Fitting a minibinder to a Vibrio UTRA domain

The target is a UTRA domain-containing protein from an unclassified Vibrio, and the sequence shown may be just one domain of it. The binder is a minibinder of 92 residues.

Target sequence: DLVNEGRLQRRPRLGTFVCEPTEKAESPLLDIRNIAEEVSNRGKAYRSKVLRQQALKADDTIAIKLGVMLGTQVFYSEIIHYEDSTPIQLELRWVNSQYAPSYLNQDFTQITPNQYLSNNCPLSAIEHTVEAIVPDSRIKLDLKMQANEPCLLLNRRTWSQDKLVSTALLYHPGNKYKLSS

Starting binder: SELAVLVVDLDAESQRATATVPDGLRVELIVERGDLRTRIDAPDGSFELGSLPVDLLLPNFRLIIRFRANGRRYTLVVRRRGDRVVATLYED

In silico complex, binder last:
Amino acid sequence: DLVNEGRLQRRPRLGTFVCEPTEKAESPLLDIRNIAEEVSNRGKAYRSKVLRQQALKADDTIAIKLGVMLGTQVFYSEIIHYEDSTPIQLELRWVNSQYAPSYLNQDFTQITPNQYLSNNCPLSAIEHTVEAIVPDSRIKLDLKMQANEPCLLLNRRTWSQDKLVSTALLYHPGNKYKLSS
Amino acid sequence: SELAVLVVDLDAESQRATATVPDGLRVELIVERGDLRTRIDAPDGSFELGSLPVDLLLPNFRLIIRFRANGRRYTLVVRRRGDRVVATLYED
């Protein structure tokens, strides 16, 4: 396949891409870097509630996801992000302590983990896996979800200068995001 | 297998590239006011990933998005290529 000249693909496999001026209509954004900024850009008040912020030893799953040895000390945070009074994301994040040694010293009611990491660890790569899931009771409680509301789970891994810095589970109420239509 | 390639100019004030699959999957790569966004629309769900400031994209930047739509698995690979951003859609 060839990409020729940028705005018009000459050999599309399934369709024709079209470059056009954007319209503003969209689903709520799954913020890669700027959840607080995205909320503010919509004219809403952002705040966070920090449920946990501590060192942990990596279990089997986290060791694999973060590329560290089993039992390695990693930093962990657990945060609910709000738009006005509405919870919009539950963030569970594990951070390689070698690359962000001051992570536990941050006040995450004043700066988000993503903002801190972006400022201190230049971004070189991001990997997302996006799933629609049935949330457990903890997720439903934290996000004030309705009984049959689906949940959008974003699995995110982030690299800085080819070093794997963080892995996160980002849960979103499906009613705020268009998960099935 | 490779399904589509989308290209936008990194310095565009407002630009969108769109690819569609006949059974309803639509993928968009959007540059608007200095932000890069990616939108996935499918009959079984839609989401948008974004607000990555284009001026923070290193020349070797890559973004990989794995998702399911219509019972199939896809990977979208987004890379900077000089003054352009190129997204390639694969069915896994």

The site centres on the target strand from Ser124 to Val130, the loop leading into it, and two other loop segments around Leu30 and Lys178. At the start, the binder's sixth strand pairs with that target strand through backbone hydrogen bonds, while its fifth lies against Leu30, Ile32 and Leu154. Nothing here is measured: all structures and effects on binding are a model's predictions. Each trial makes one or two swaps in the incumbent, the best binder so far.

Trial 1. Binder arginine 37 goes to tryptophan and isoleucine 65 to glutamate. Arg37, on the fourth strand, has no lasting target contact, and Ile65, on the sixth, grazes the target's His128 and Val130. On this prediction, the pair would make binding weaker. The binder shifts, Trp37 rests on the target's Lys24 and Pro28, and Glu65 only brushes His128. A charge near the nonpolar Val130 may cost more than the tryptophan gains, but the two effects cannot be separated.

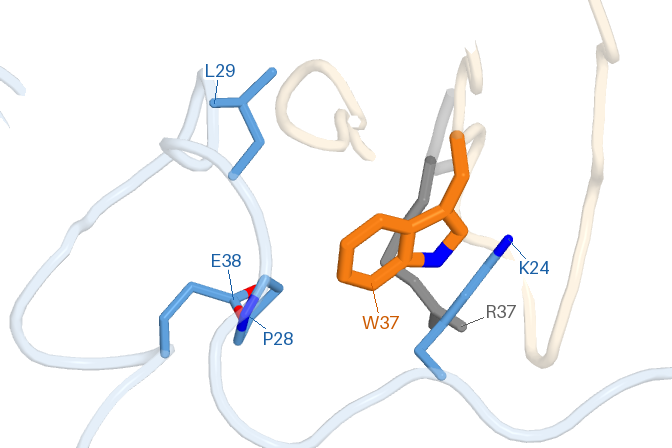
Arginine 37 to tryptophan, with the old side chain gray, the new one orange and target residues Lys24, Pro28, Leu29 and Glu38 blue. Throughout, dashed lines are the polar contacts of just the one model drawn; a bond that most other predictions lack is treated as absent in the text.

Trial 2. Binder isoleucine 65, in light contact with the target's His128 and Val130, goes to phenylalanine alone. The variant is predicted to bind the target far worse. The ring does press against both residues, but the binder moves. Extra contact need not mean a better fit: the ring may be too bulky for the paired strands, or less suited to them than isoleucine, whose branching close to the backbone favors strand geometry.

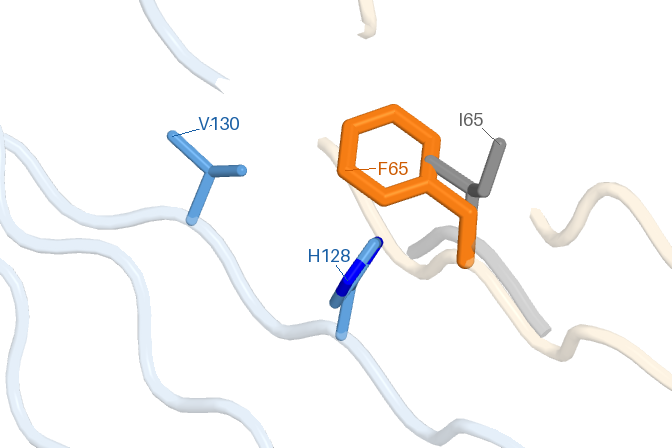
Isoleucine 65 to phenylalanine beside target His128 and Val130, with the old binder laid onto the new pose.

Trial 3. Binder proline 53 goes to glutamine and leucine 58 to methionine, both in the loop between the fifth and sixth strands. Pro53 leans on the target's Arg33, and Leu58 skims Leu123. Swap these in and the binder is predicted to bind much like the incumbent. Gln53 keeps the Arg33 contact, and Met58 lies against Leu123 and Ser124. The loop seems to accommodate these flexible side chains without profiting from them.

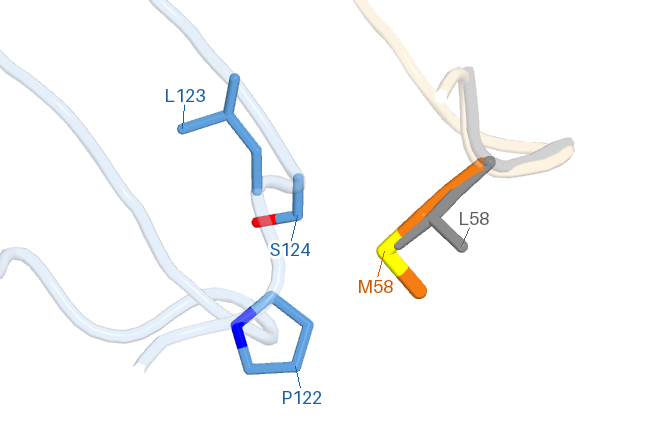
Leucine 58 to methionine near target Pro122, Leu123 and Ser124, with the old binder laid onto the new pose.

Trial 4. Binder serine 46 goes to aspartate and serine 51 to leucine. Ser46, on the fifth strand, shares a backbone hydrogen bond with the target's Lys178, and Ser51, in the following loop, grazes Asp31 and Glu38. Here is the computed call for the pair: binding is down. Asp46 now meets the target's Gln9 instead, and Leu51 meets Leu29. The lost backbone bond may matter, since aspartate is a poor strand former, as may the removal of a hydroxyl near acidic groups.

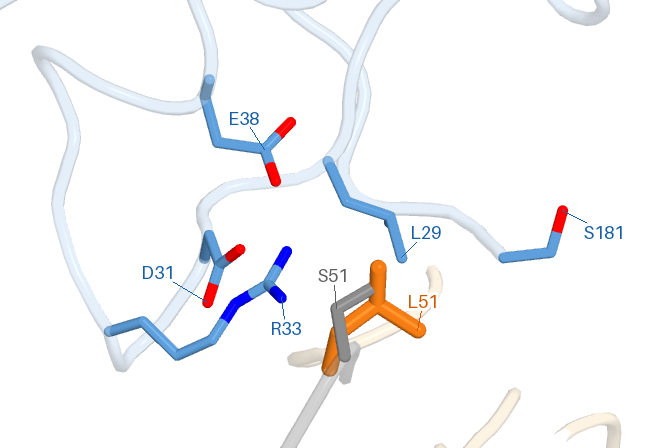
Serine 51 to leucine among target Leu29, Asp31, Arg33 and Glu38, with the old binder laid onto the new pose.

Trial 5. Binder proline 22 goes to methionine and leucine 58 to valine. Pro22 sits in a loop with no regular target contact, and Leu58 lies at the edge of the target's Leu123. On this prediction, the swaps would leave binding about the same. Met22 finds no partner either, and Val58 settles on the target's Ser124. Position 58 appears fairly indifferent to which of these nonpolar side chains it carries.

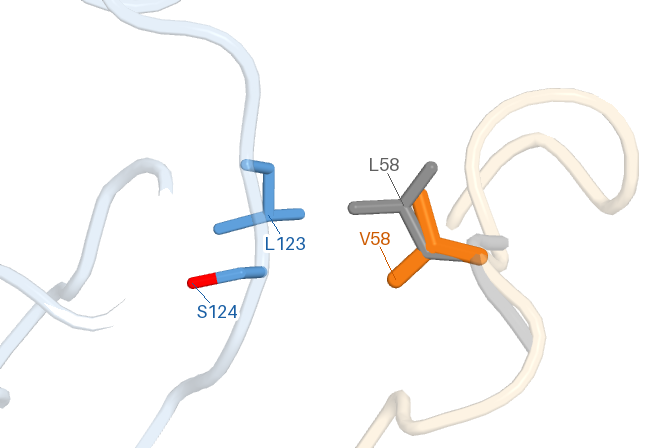
Leucine 58 to valine beside target Leu123 and Ser124, with the old binder laid onto the new pose.

Trial 6. Binder glycine 50 goes to aspartate and isoleucine 64 to arginine. Gly50, in the loop, brushes the target's Leu30, Asp31 and Ile32. Ile64, on the sixth strand, makes backbone hydrogen bonds to Ile126 and His128 and rests on Glu127. This variant is expected to bind far worse. The model cannot place it reliably, so new contacts are unknown. Asp50 might repel the target's Asp31, or Arg64 might unsettle the strand pairing.

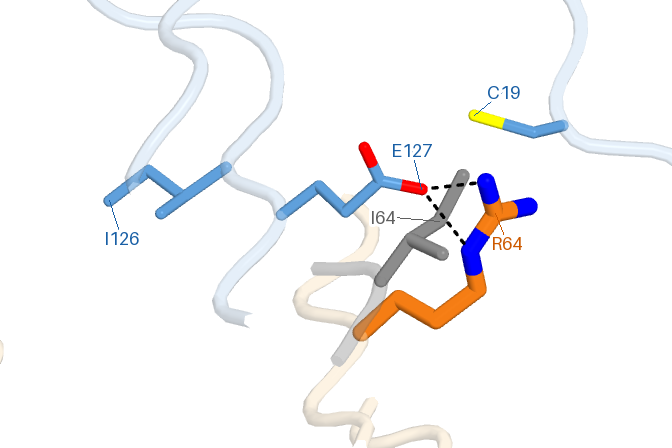
Isoleucine 64 to arginine, with target Cys19, Ile126 and Glu127.

Trial 7. Binder glutamine 15 goes to serine and serine 51 to isoleucine. Gln15, on the second strand, lies against the target's Cys19, and Ser51 is just within reach of Asp31 and Glu38. With both swapped in, the design ends up a weaker binder in the model. It docks differently, with Ser15 lacking a steady partner and Ile51 skimming the target's Asp31 and Ile32. A nonpolar residue may be a poor neighbor for Asp31, though the lost Cys19 contact could also be responsible.

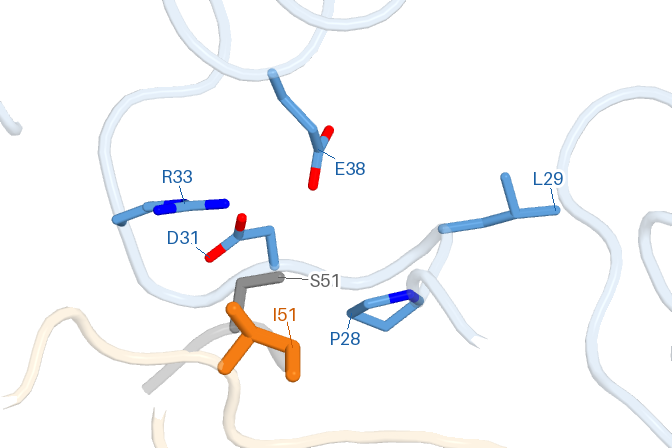
Serine 51 to isoleucine near target Leu29, Asp31, Arg33 and Glu38.

Trial 8. Binder phenylalanine 61 goes to tyrosine and leucine 63 to histidine. Phe61, just before the sixth strand, covers the target's Leu123 and Ile126, and Leu63, within that strand, contacts Ile32 and Ile126. The predicted call is that binding is sharply down. Tyr61 spreads across the target from Leu123 to Ile126, while His63 only grazes Leu30, Ile126 and His128. Looser packing at 63 or an awkwardly placed hydroxyl at 61 could each account for it.

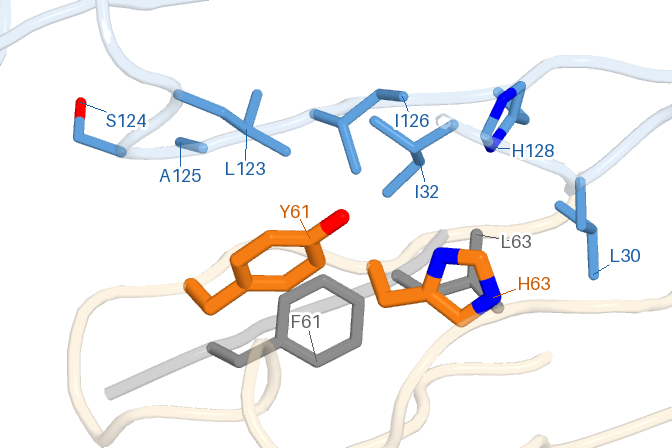
Phenylalanine 61 to tyrosine and leucine 63 to histidine near target Ile32, Leu123, Ile126 and His128, with the old binder laid onto the new pose.

Trial 9. Binder leucine 6, on the first strand and without a steady target contact, goes to arginine. On this prediction, the swap would make binding stronger, and the variant becomes the incumbent. Arg6 has no steady partner either. The binder shifts, however, bringing its Leu52 onto the target's Ile126 and its Leu58 onto Pro122 and Leu123. The benefit seems indirect, and the contacts do not show how arginine produces it.

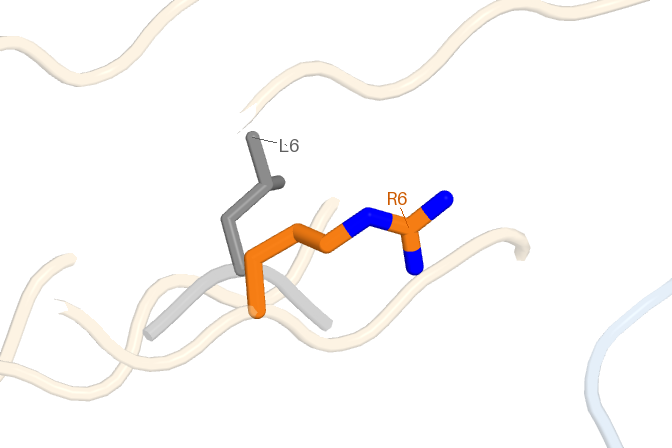
Leucine 6 to arginine, with the old binder laid onto the new pose and no target residue close enough to draw.

Trial 10. Binder glutamate 2 goes to leucine and phenylalanine 61 to isoleucine. Glu2, on the first strand, has no lasting target contact, whereas Phe61 now spans the target's Leu123 through Ile126. The variant is modelled as binding far worse, and no dependable docking emerges. Loss of the broad ring is the likelier cause, although this trial alone cannot exclude an effect of Leu2.

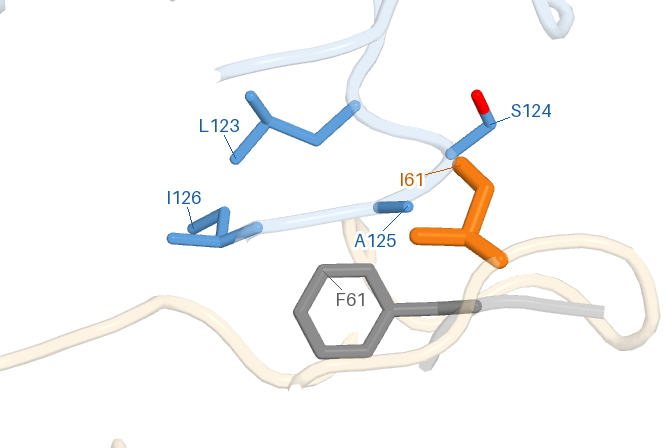
Phenylalanine 61 to isoleucine beside target Leu123 through Ile126, with the variant laid onto the earlier design's pose.

Trial 11. Binder aspartate 44 goes to asparagine and serine 46 to threonine. Asp44, in the loop before the fifth strand, brushes the target's Leu179, and Ser46 now only grazes Ser27, Tyr177 and Lys178. Make both swaps and the design is expected to be a weaker binder. Asn44 has no steady contact, and Thr46 merely skims the target's Glu26. Although both swaps are conservative, this edge seems to slip away from the target's C-terminal segment.

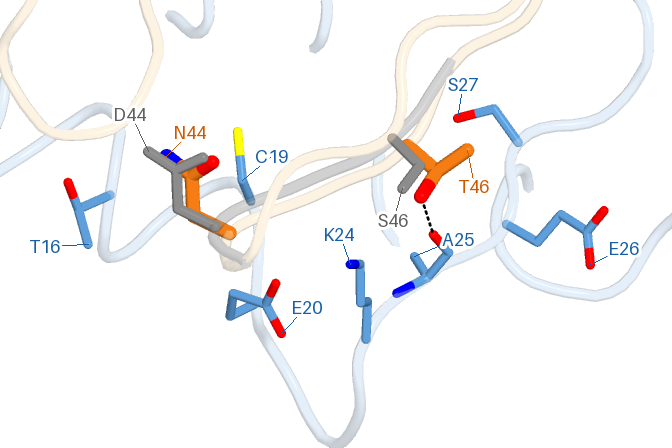
Aspartate 44 to asparagine and serine 46 to threonine near target Lys24, Glu26 and Ser27, with the old binder laid onto the new pose.

Trial 12. Binder isoleucine 65, now resting on the target's His128, goes to aspartate. The model's call is that binding is steeply down, and it finds no trustworthy placement for the binder. Aspartate is short, charged and ill suited to strands, so it plausibly undermines both the packing and the backbone pairing on either side.

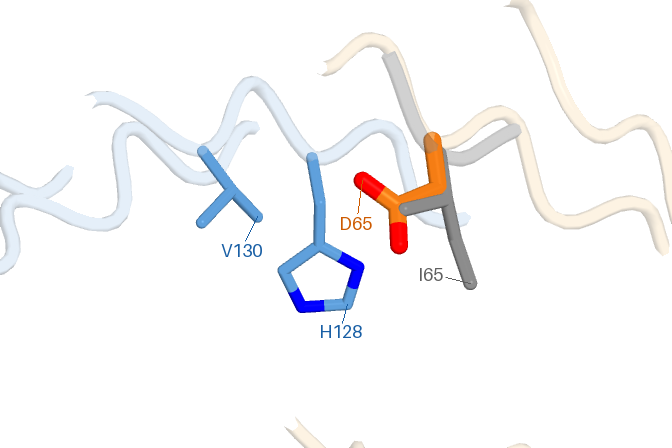
Isoleucine 65 to aspartate beside target His128 and Val130, with the variant laid onto the earlier design's pose.

Trial 13. Binder arginine 66, on the sixth strand, goes to glutamine. Arg66 lies along the target's Glu127 and Thr129, forms a salt bridge with Glu127, and bonds through its backbone to His128 and Val130. On this prediction, glutamine would make binding weaker. Gln66 keeps the backbone bonds and adds a hydrogen bond to Thr129, but the salt bridge is gone. A neutral bond apparently cannot replace the charge pair.

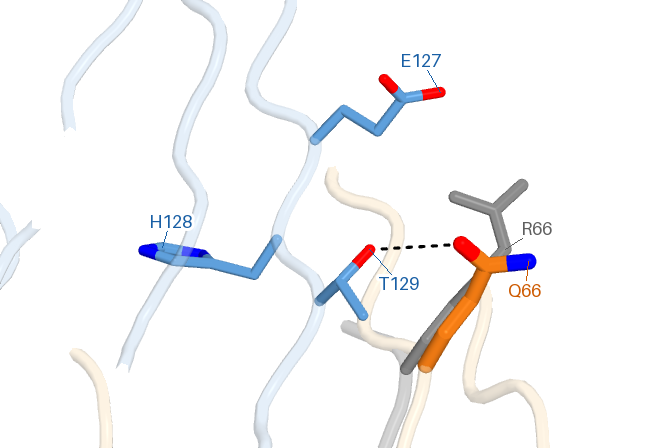
Arginine 66 to glutamine with target Glu127, His128 and Thr129.

Trial 14. Binder arginine 62 goes to tryptophan and isoleucine 65 to leucine, both on the sixth strand. Arg62 makes backbone bonds to the target's Ser124 and Ile126 and contacts Ala125, while Ile65 sits on His128. The variant is computed to bind far worse. Trp62 preserves those contacts, but Leu65 only brushes His128 and Val130, and the binder's Leu52 leaves Ile126. Tryptophan may share the blame, yet all four replacements at 65 are consistent with a need for isoleucine's particular shape.

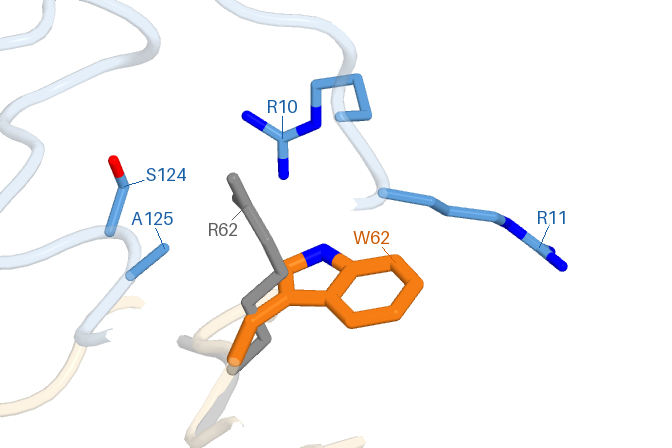
Arginine 62 to tryptophan near target Arg10, Arg11, Ser124 and Ala125, with the old binder laid onto the new pose.

Trial 15. Binder serine 51 and proline 53 both go to leucine. Ser51 grazes the target's Asp31, Arg33 and Glu38, and Pro53 rests on Arg33. Swap in the two leucines and the design ends up a much weaker binder, by prediction. Leu51 reaches the target's Ile32, Leu53 has no steady partner, and the binder's Asp55 gains a salt bridge to Arg33. Meanwhile its Leu52 loses Ile126, and its Leu58 loses Pro122 and Ser124. The loop seems to rearrange at a cost the salt bridge does not repay.

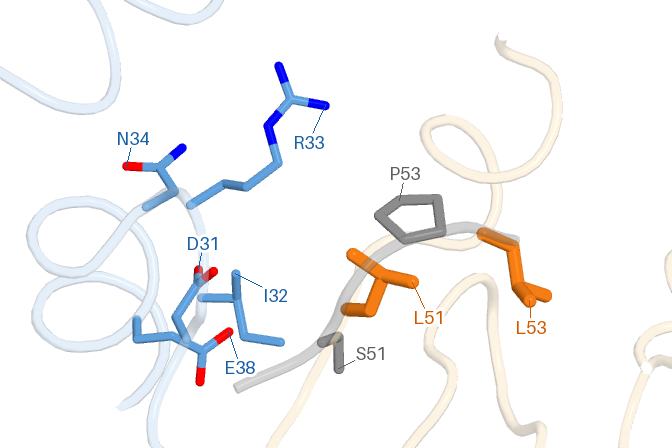
Serine 51 and proline 53 to leucine among target Asp31, Ile32, Arg33, Asn34 and Glu38.

Trial 16. Binder leucine 56 goes to asparagine and leucine 58 to glutamine, in the same loop. Leu56 skims the target's Arg33, Ser118 and Leu123. Leu58 contacts Pro122, Leu123, Ser124 and Gln161, with a backbone bond to Leu123. The computed call for the pair is that binding is up, making this the incumbent, with Arg6 retained. Asn56 hydrogen-bonds to the backbone of Ser118, rests on Pro122 and pairs its own backbone with Leu123. Gln58 keeps leucine's contacts and adds bonds to the backbones of Ser124 and Gln161. The amides probably satisfy exposed backbone groups that leucine can only cover, though neither is tested alone.

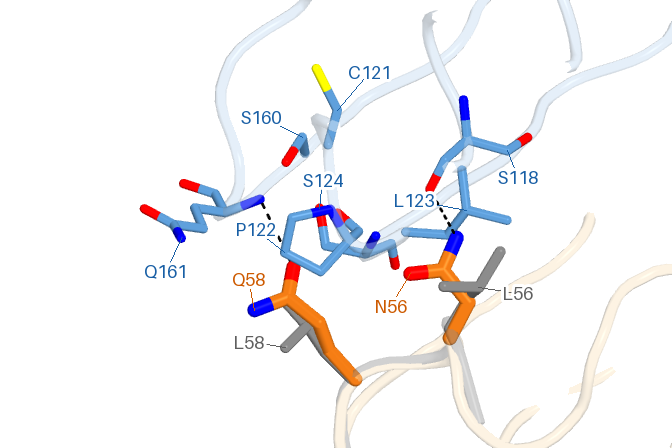
Leucine 56 to asparagine and leucine 58 to glutamine near target Ser118, Pro122, Leu123, Ser124 and Gln161, with the old binder laid onto the new pose.

Trial 17. Binder phenylalanine 61, spanning the target's Leu123 through Ile126, goes to isoleucine on its own. On this prediction, the swap would make binding far weaker. Ile61 reaches only Leu123 and Ser124. The losses also spread, as binder Leu49 leaves His128, Leu52 leaves Ile126, and Asn56 gives up its bond to Ser118. The ring appears to brace the surrounding interface, which would also explain trial 10.

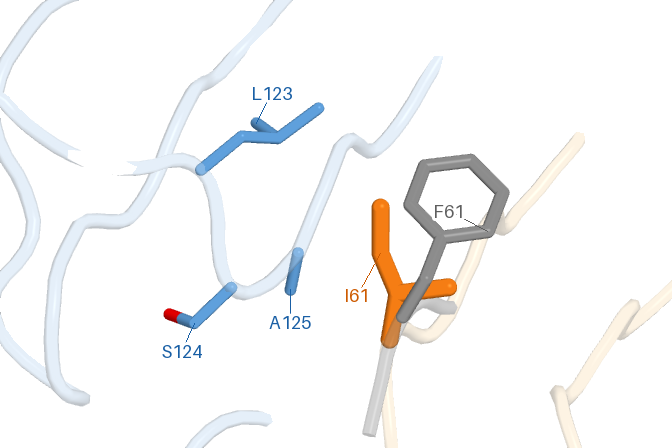
Phenylalanine 61 to isoleucine beside target Leu123, Ser124 and Ala125, with the old binder laid onto the new pose.

Trial 18. Binder glycine 45 goes to isoleucine and leucine 63 to glutamate. Gly45, on the fifth strand, grazes the target's Lys178, and Leu63 lies against Ile126. The variant is predicted to bind the target better, and both swaps are kept. Ile45 meets the target's Leu152 and Leu179, covering nonpolar surface that glycine cannot reach. Glu63 stays on Ile126 and adds a hydrogen bond to His128, so this position can accept a polar side chain. Binder Ser51 also bonds to Asp31, although Pro53 leaves Arg33. Either swap, or both, may supply the gain.

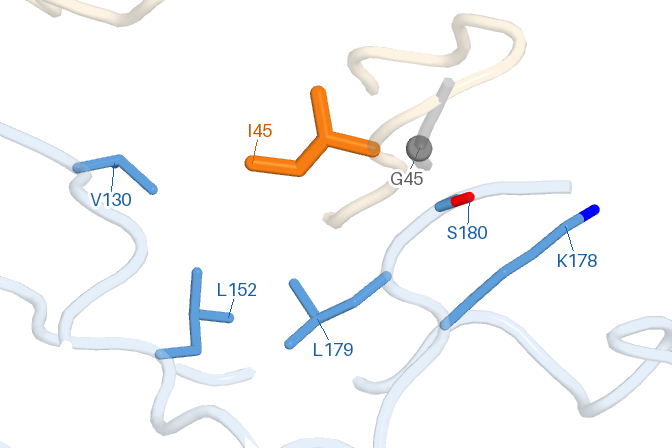
Glycine 45 to isoleucine among target Val130, Leu152, Lys178, Leu179 and Ser180.

The design from trial 18 is the best overall. It carries Arg6, Ile45, Asn56, Gln58 and Glu63, and is predicted to bind far better than the starting binder, with a confidently modelled interface.

Final binder: SELAVRVVDLDAESQRATATVPDGLRVELIVERGDLRTRIDAPDISFELGSLPVDNLQPNFREIIRFRANGRRYTLVVRRRGDRVVATLYED

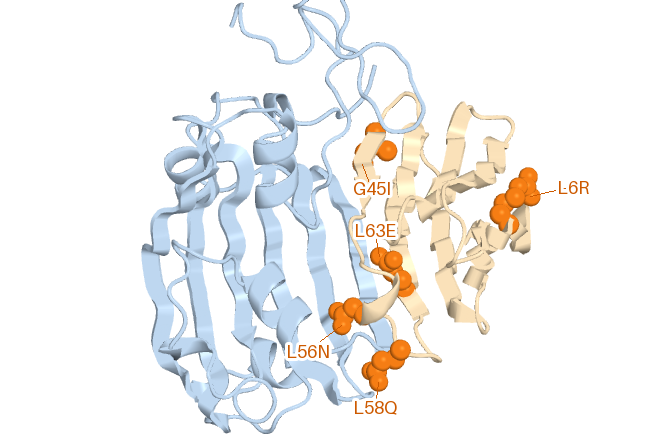
The final complex, with the target pale blue, the binder pale orange and the side chains that differ from the start as orange spheres.

The predictions favor a binder whose residues 62, 64 and 66 pair their backbones with the target strand from Ser124 to Val130. The clearest side-chain preferences, each tested singly, are phenylalanine at 61 over the target's Leu123 and Ile126, isoleucine at 65 against His128, and arginine at 66 opposite Glu127. Arginine at 6 also helps, apparently indirectly.

On the evidence of paired swaps, the predictions also favor amides at binder positions 56 and 58 to bond with the target's backbone, isoleucine at 45 against Leu152 and Leu179, and glutamate at 63 within reach of His128. They argue against replacing the ring at 61 with isoleucine, putting an acid or a ring at 65, or removing the charge at 66. Less certainly, they discourage nonpolar bulk at 51, where serine bonds to the target's Asp31, and changes to Ser46, whose backbone pairs with Lys178.